Engineer: The target is an Activator of Hsp90 ATPase homologue 1/2-like C-terminal domain-containing protein: MSDTSIAVTRILDATPDAIFDVLSNPERHHEIDGSGTVVSDDHTDRVQAVGDVFRMNMSTEAMGDYQTDNHVIGFDQNKLIAWKTAPAGEEPPGWQWVWELNATDSSTTEVTLSYDWSAMDPKLAQKLGMPVISHDDLEASLKKLGATAGP

The starting design is a 65-residue minibinder: QSLRKFSPEELEKLGEVFEELLEENKDDPEFQRKARRVLRKAKKRDKEEGAQLIAYFVLAWLGII

This is the structural model for those sequences.
Amino acid sequence: MSDTSIAVTRILDATPDAIFDVLSNPERHHEIDGSGTVVSDDHTDRVQAVGDVFRMNMSTEAMGDYQTDNHVIGFDQNKLIAWKTAPAGEEPPGWQWVWELNATDSSTTEVTLSYDWSAMDPKLAQKLGMPVISHDDLEASLKKLGATAGP
Amino acid sequence: QSLRKFSPEELEKLGEVFEELLEENKDDPEFQRKARRVLRKAKKRDKEEGAQLIAYFVLAWLGII
């Protein structure tokens, strides 16, 4: 049991390459966003490597329009992609998304989505009441991913 | 779809973060403009809805949503 991460696993009716095609393409991320805050990408390219950064246009009633930068920290074609999110132009506060894909047969994939804040300042994480994202939010994203990547 | 609602205890903690951000960013015109905007919106809501809005502002400013 980890005090600094939560994870959800779901078997999706899609191949690893179909799923990874969506995850590695920020232009498509609004299709799988369970929060309703992601509007569009800001002139992104497909993610190809650790160190890539992709900028997203966001909107909420509270903030209005704003942007995030997503710093890719893990990339293994059709198996893993991970990034840390930060306000555009700022250093990531230390929380990250990790997507892991394991083929289960010729047409299905076991996908694990992890929300991990182990690198955050512990005082900030405690004050924010991490995790601020629920298990249900992670489930919603996995369901949308399956619908987007599936046949 | 909507962001989850926070408990009263969570809202109190996020409100404390908001107050800290106000001090840390007192010389940041963009922060001050957006903070004044969200405070105006929160005043037009009941107390719980207003506090939720402040919480979402904090999360958005910190890049968590």

Where do they meet?

Analyst: The binder's three helices and two ends lie against target residues 34–37, 58–66, Trp95 and 120–137. Every structure and outcome here is a computed prediction, not an assay result.

Engineer: Is Arg37Ala a neutral change for binding?

Analyst: Yes, it is predicted to be neutral. Arg37, in the binder's second helix, hydrogen-bonds to the backbone of target Glu61 and Ala62. Alanine loses both bonds, but binder Lys41 picks up the Glu61 backbone, perhaps compensating. The starting design remains the baseline.

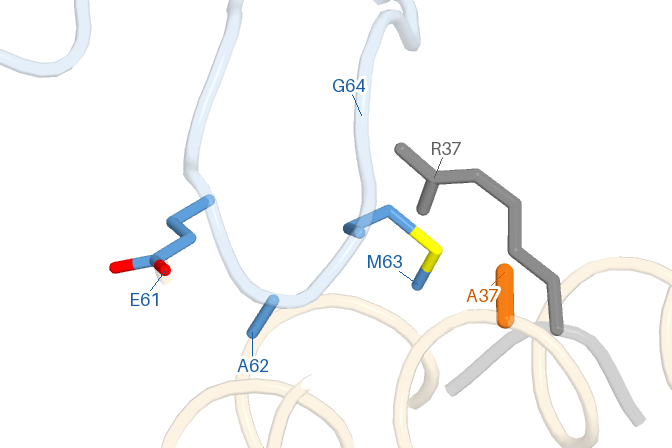
Arg37Ala near target Glu61 and Ala62, with the old side chain gray, the new one orange and target residues blue. The close-ups each come from a single predicted structure, whose polar contacts are dashed; the text follows the consensus of the predictions, so the two can differ.

Engineer: Which direction does binding move with Ser2Asn and Ile64Leu?

Analyst: Upward in the prediction, so both enter the baseline. Ser2 only grazes target Ser35, whereas Asn2 pairs with it backbone to backbone, and binder Gln1 gains a bond to the target's Ser59 backbone. At the other end, Leu64 keeps isoleucine's contact with target Trp95 and adds Leu128 and Val132, a suitably hydrophobic setting. Either substitution could be responsible.

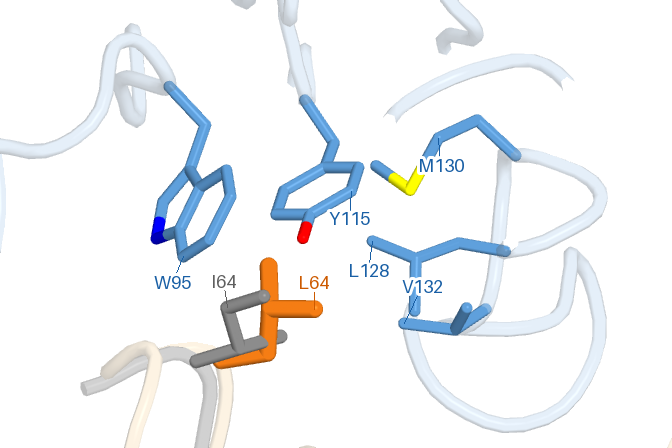
Ile64Leu with target Trp95, Leu128 and Val132.

Engineer: Should Phe6Tyr, Lys13Gln, Glu20Gly and Leu53Phe be avoided?

Analyst: As a set, yes; predicted binding drops. Tyr6 gains a hydrogen bond to the target's Val132 backbone, Gln13 stays peripheral, and Phe53 covers target Glu61 and Ala62 as leucine does. Gly20 is my suspect, since it removes a salt bridge to target Lys127 and may loosen the first helix.

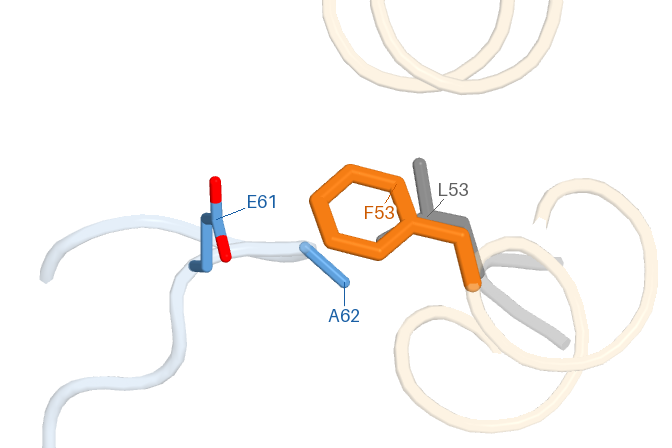
Leu53Phe beside target Glu61 and Ala62.

Engineer: Is the binder improved by Arg4Lys, Leu14Val, Lys34Arg and Lys41Leu?

Analyst: It appears so in the model, and all four join the baseline. Lys4 trades arginine's bond to the target's Val132 backbone for one to Gly129, and rests against Val132. The others change little: Val14 still meets target Leu128, Arg34 keeps the backbone bonds to target Met63 and Asp65, and position 41 still only skims target Glu61. No single substitution can claim the gain.

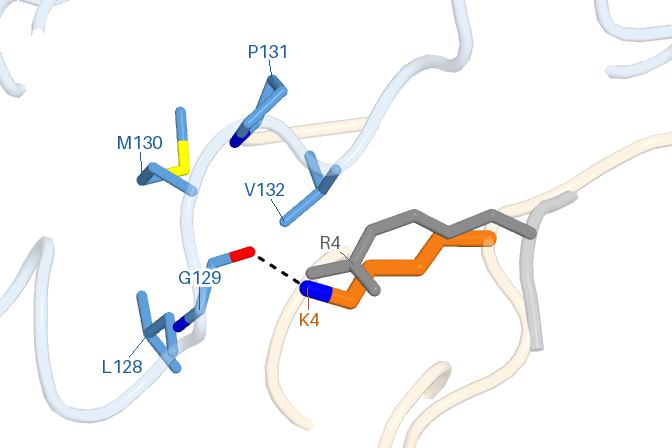
Arg4Lys near target Gly129 and Val132, with the old binder laid onto the new pose.

Engineer: Predict the consequence of Leu3Pro, Arg34Ile, Leu41Ile and Arg45Glu.

Analyst: Probably much weaker engagement. Ile34 still touches target Met63, but its side chain cannot donate hydrogen bonds. Glu45 replaces a salt bridge to target Glu61 with like charges, which plausibly repel. Pro3 and Ile41 make only marginal contact, and binder Asn2 loses its backbone pairing.

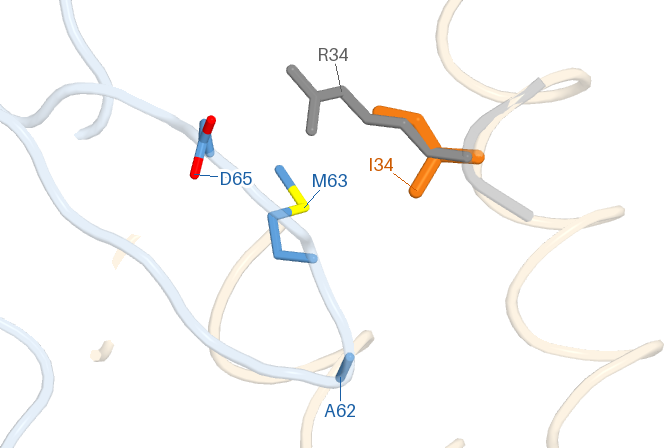
Arg34Ile beside target Met63 and Asp65.

Engineer: Should Gln1Ser, Lys13Leu, Val14Ala and Leu64Val go into affinity maturation?

Analyst: No; together they seem to undermine predicted binding. Ser1 loses glutamine's bonds to the backbone of target Gly36 and Ser59, and Ala14 no longer reaches target Leu128. Leu13 still lies against target Lys127, while Val64 keeps target Trp95 but exchanges Met120 for Met130 and Val132. Shorter side chains at 1 and 14 may be the cost.

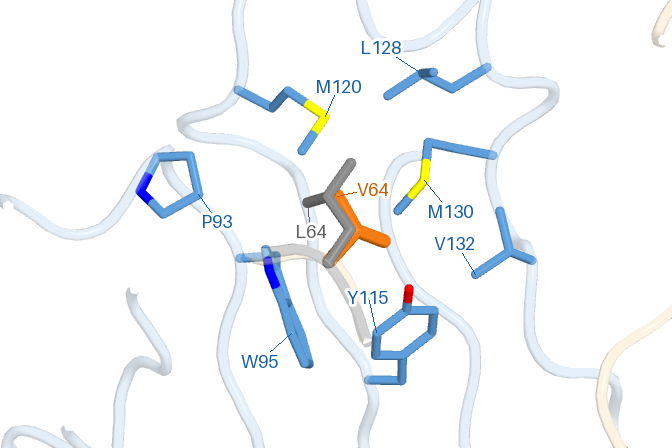
Leu64Val among target Trp95, Met120, Met130 and Val132.

Engineer: Are Gln1Arg, Leu3Arg, Lys13Tyr and Glu20Gly neutral together?

Analyst: No, they are predicted to be detrimental. Arg3 gains a salt bridge to target Asp137, and Tyr13 spreads over target Leu124, Lys127 and Leu128. But Gln1's hydrogen bonds, Asn2's backbone pairing and Glu20's salt bridge all disappear, which apparently outweighs those gains.

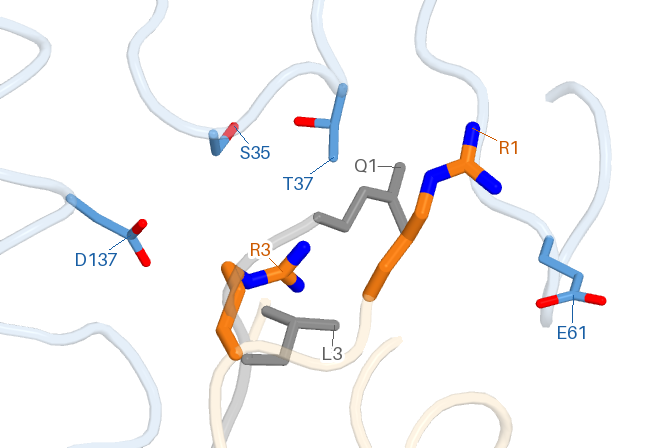
Gln1Arg and Leu3Arg near target Ser35, Glu61 and Asp137, with the old binder laid onto the new pose.

Engineer: Which way does binding go with Arg37Leu and Leu59Ala?

Analyst: Downward, by the prediction. Leu37 gives up arginine's backbone bonds, and Ala59, in the third helix, loses leucine's hydrophobic packing against target Leu128 and Val132. Since Arg37Ala is tolerated, I suspect position 59, although this baseline no longer has Lys41 to cover for Arg37.

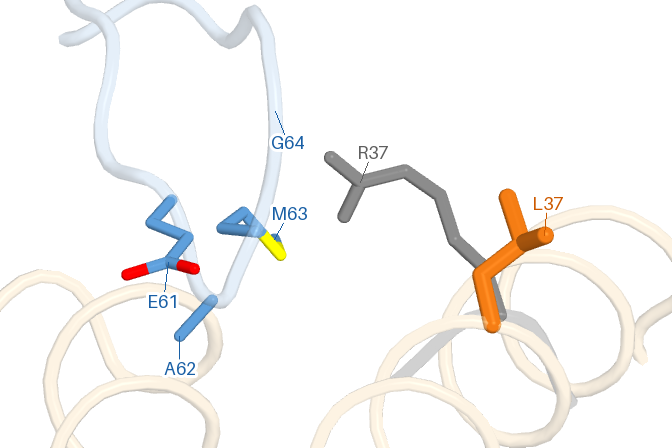
Arg37Leu near target Glu61 and Ala62.

Engineer: Should we avoid Gln1Arg, Leu41Glu, Phe57Ile and Leu62Arg?

Analyst: Together, yes; predicted binding falls sharply, and the binder cannot be placed reliably, so its new contacts are unknown. In the baseline, Gln1 bonds to target backbone, Phe57 covers target Ala62 and Met63, and Leu62 meets target Leu128. Arg62 could put charge into a hydrophobic contact, and Glu41 could repel target Glu61.

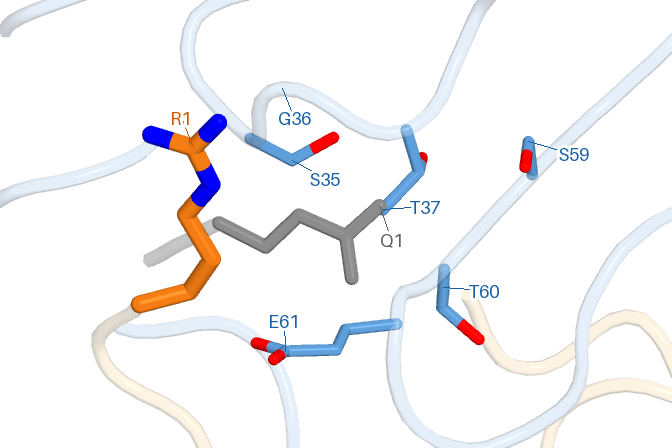
Gln1Arg with target Ser35, Gly36 and Ser59.

Engineer: Does Ser7Asn improve the binder?

Analyst: It appears not; the prediction hardly changes. Neither side chain in this loop position holds a contact with the target, so the baseline stands.

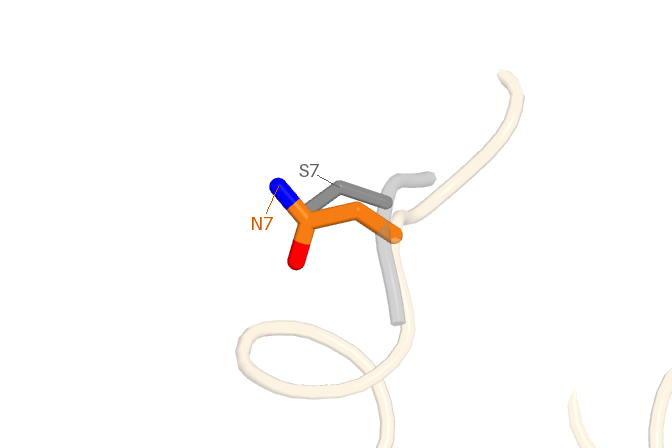
Ser7Asn, with no target residue close enough to draw.

Engineer: What do you predict for Glu12Lys?

Analyst: Probably no change in engagement, and it is not kept. The charge reverses, but neither residue at this first-helix position has a steady target partner.

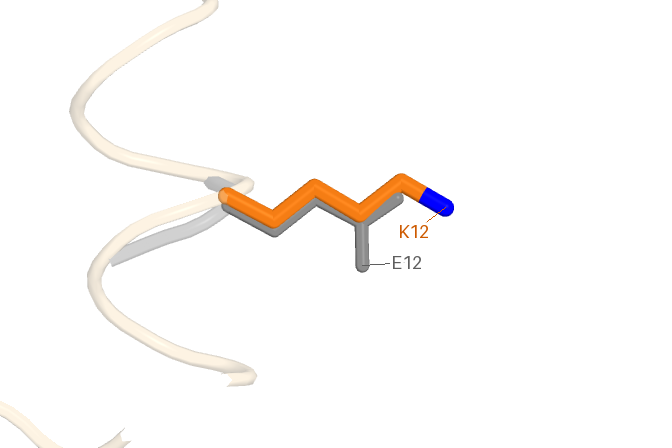
Glu12Lys, with no target residue within drawing range.

Engineer: Do Lys4Gly and Glu20Lys belong in affinity maturation?

Analyst: No; they are predicted to undermine binding severely. Gly4 loses the bond to target Gly129 and most of the contact with Val132. Lys20 faces target Lys127 with a like charge where glutamate forms a salt bridge. Both could contribute.

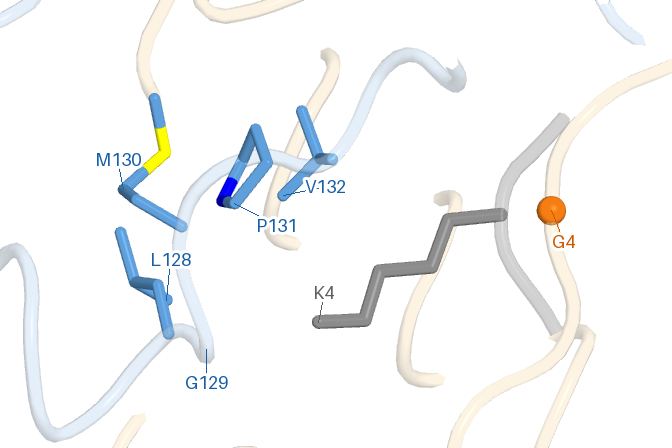
Lys4Gly near target Gly129 and Val132.

Engineer: Is the combination of Glu16Trp, Val17Ser, Arg34Tyr and Gly63Trp neutral?

Analyst: No, it is strongly detrimental in the model, and no dependable pose emerges. In the baseline, Glu16 brushes target Lys127, Val17 rests on it, Arg34 bonds to target backbone, and binder Gly63 makes a backbone hydrogen bond to target Trp95. Tryptophan might not fit in that glycine's place, but the cause is unresolved.

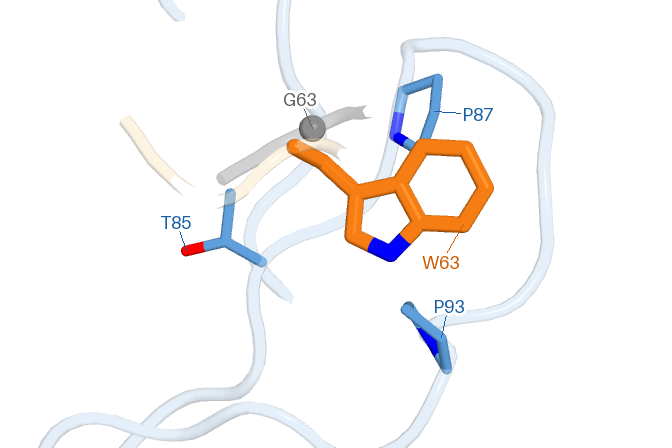
Gly63Trp near target Thr85, Pro87 and Pro93.

Engineer: Where does binding move with Glu48Asp?

Analyst: Nowhere; the prediction stays flat. Both acids sit in the third helix without lasting target contact, and the baseline keeps glutamate.

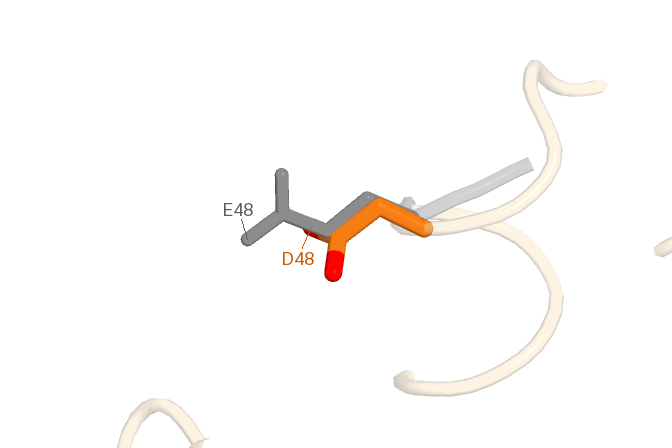
Glu48Asp, with no target residue near enough to show.

Engineer: Should Lys13Leu, Arg34Tyr, Arg45Tyr and Leu62Phe be avoided?

Analyst: As a group, yes; modelled binding drops. Leu13 keeps target Lys127, and Phe62 extends from target Leu128 to Pro93 and Leu124. However, Tyr34 retains the bond to target Asp65 without the one to Met63, and Tyr45 offers target Glu61 a hydrogen bond in place of a salt bridge. Asn2's pairing also goes. The added packing seems not to repay these polar losses.

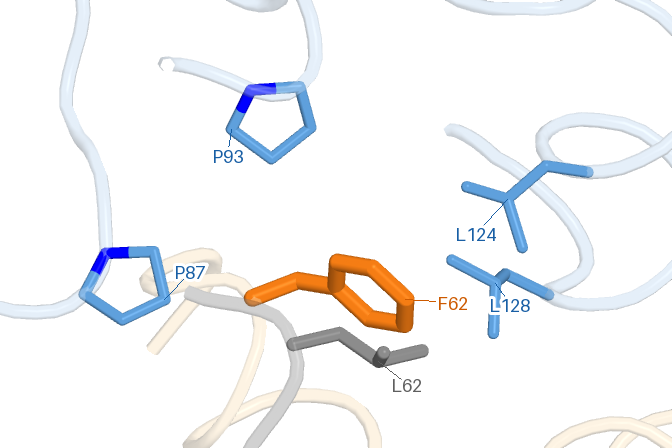
Leu62Phe among target Pro93, Leu124 and Leu128.

Engineer: Is the binder improved by Lys47Pro?

Analyst: It appears not; predicted binding is about the same, so lysine stays. Neither residue engages the target, and proline is often tolerated at the start of a helix, as here.

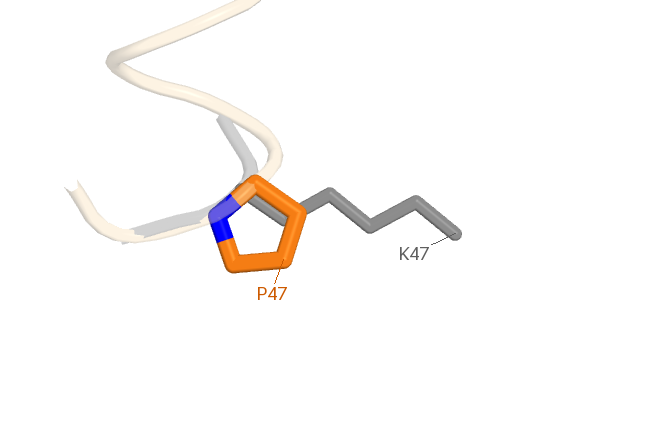
Lys47Pro, with no target residue close enough to appear.

Engineer: Predict the consequence of Tyr56His for target engagement.

Analyst: Probably stronger engagement, and His56 enters the baseline. This substitution comes alone, so the credit is its own. Yet both rings, on the third helix, only graze target Ala62, so the contacts do not explain the gain.

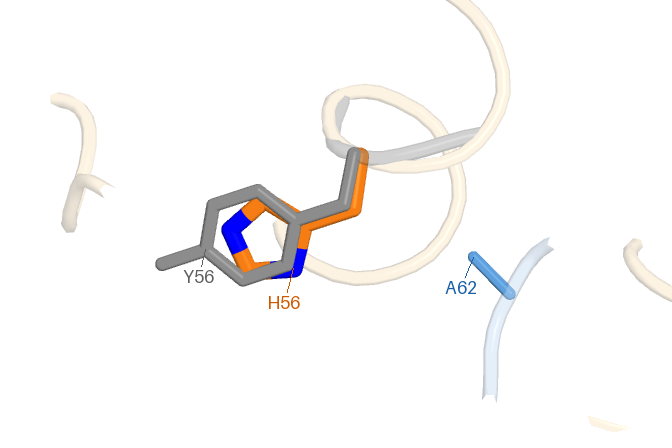
Tyr56His beside target Ala62.

Engineer: Should Ile65Val go into affinity maturation?

Analyst: It is optional; predicted binding seems unaffected, and the baseline keeps isoleucine. Either residue hydrogen-bonds to target Tyr66 through its own backbone, which probably makes the side-chain trim unimportant.

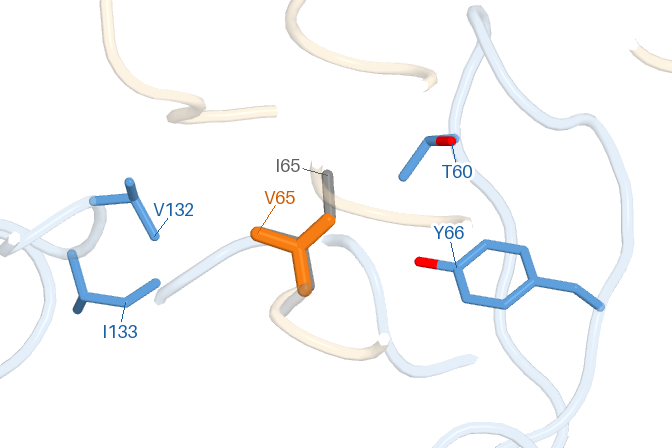
Ile65Val with target Thr60, Tyr66, Val132 and Ile133.

Engineer: Which design comes out best?

Analyst: The one carrying Ser2Asn, Arg4Lys, Leu14Val, Lys34Arg, Lys41Leu, Tyr56His and Ile64Leu. It is predicted to bind far better than the start, with a confidently modelled interface: QNLKKFSPEELEKVGEVFEELLEENKDDPEFQRRARRVLRLAKKRDKEEGAQLIAHFVLAWLGLI

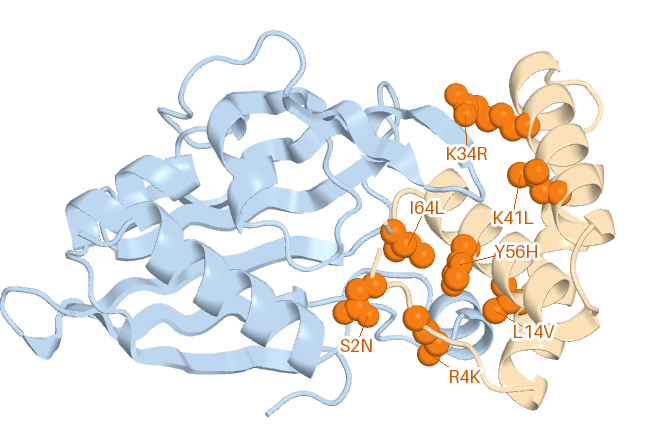
The final complex, with the target pale blue, the binder pale orange and side chains that differ from the start as orange spheres.

Engineer: So what does this target want from a binder?

Analyst: The predictions favor a hydrophobic center with polar anchors around it. Binder Val14, Val17, Leu59, Leu62 and Leu64 supply nonpolar side chains for the region of target Trp95 and residues 120–132, while Phe57, Ala60 and Trp61 cover target Met63. Gln1, Asn2, Lys4 and Arg34 hydrogen-bond to target backbone. An acid at binder position 20 complements target Lys127, and a base at 45 complements target Glu61. Histidine is favored over tyrosine at 56, while binder positions 7, 12, 47 and 48 tolerate the substitutions tried.

They disfavor like charges at those two salt bridges, alanine at binder positions 14 or 59, and stripping the N-terminal hydrogen bonds. Charge at binder position 62 and bulk at 63 also look risky. These warnings all come from combined substitutions, so each is an inference.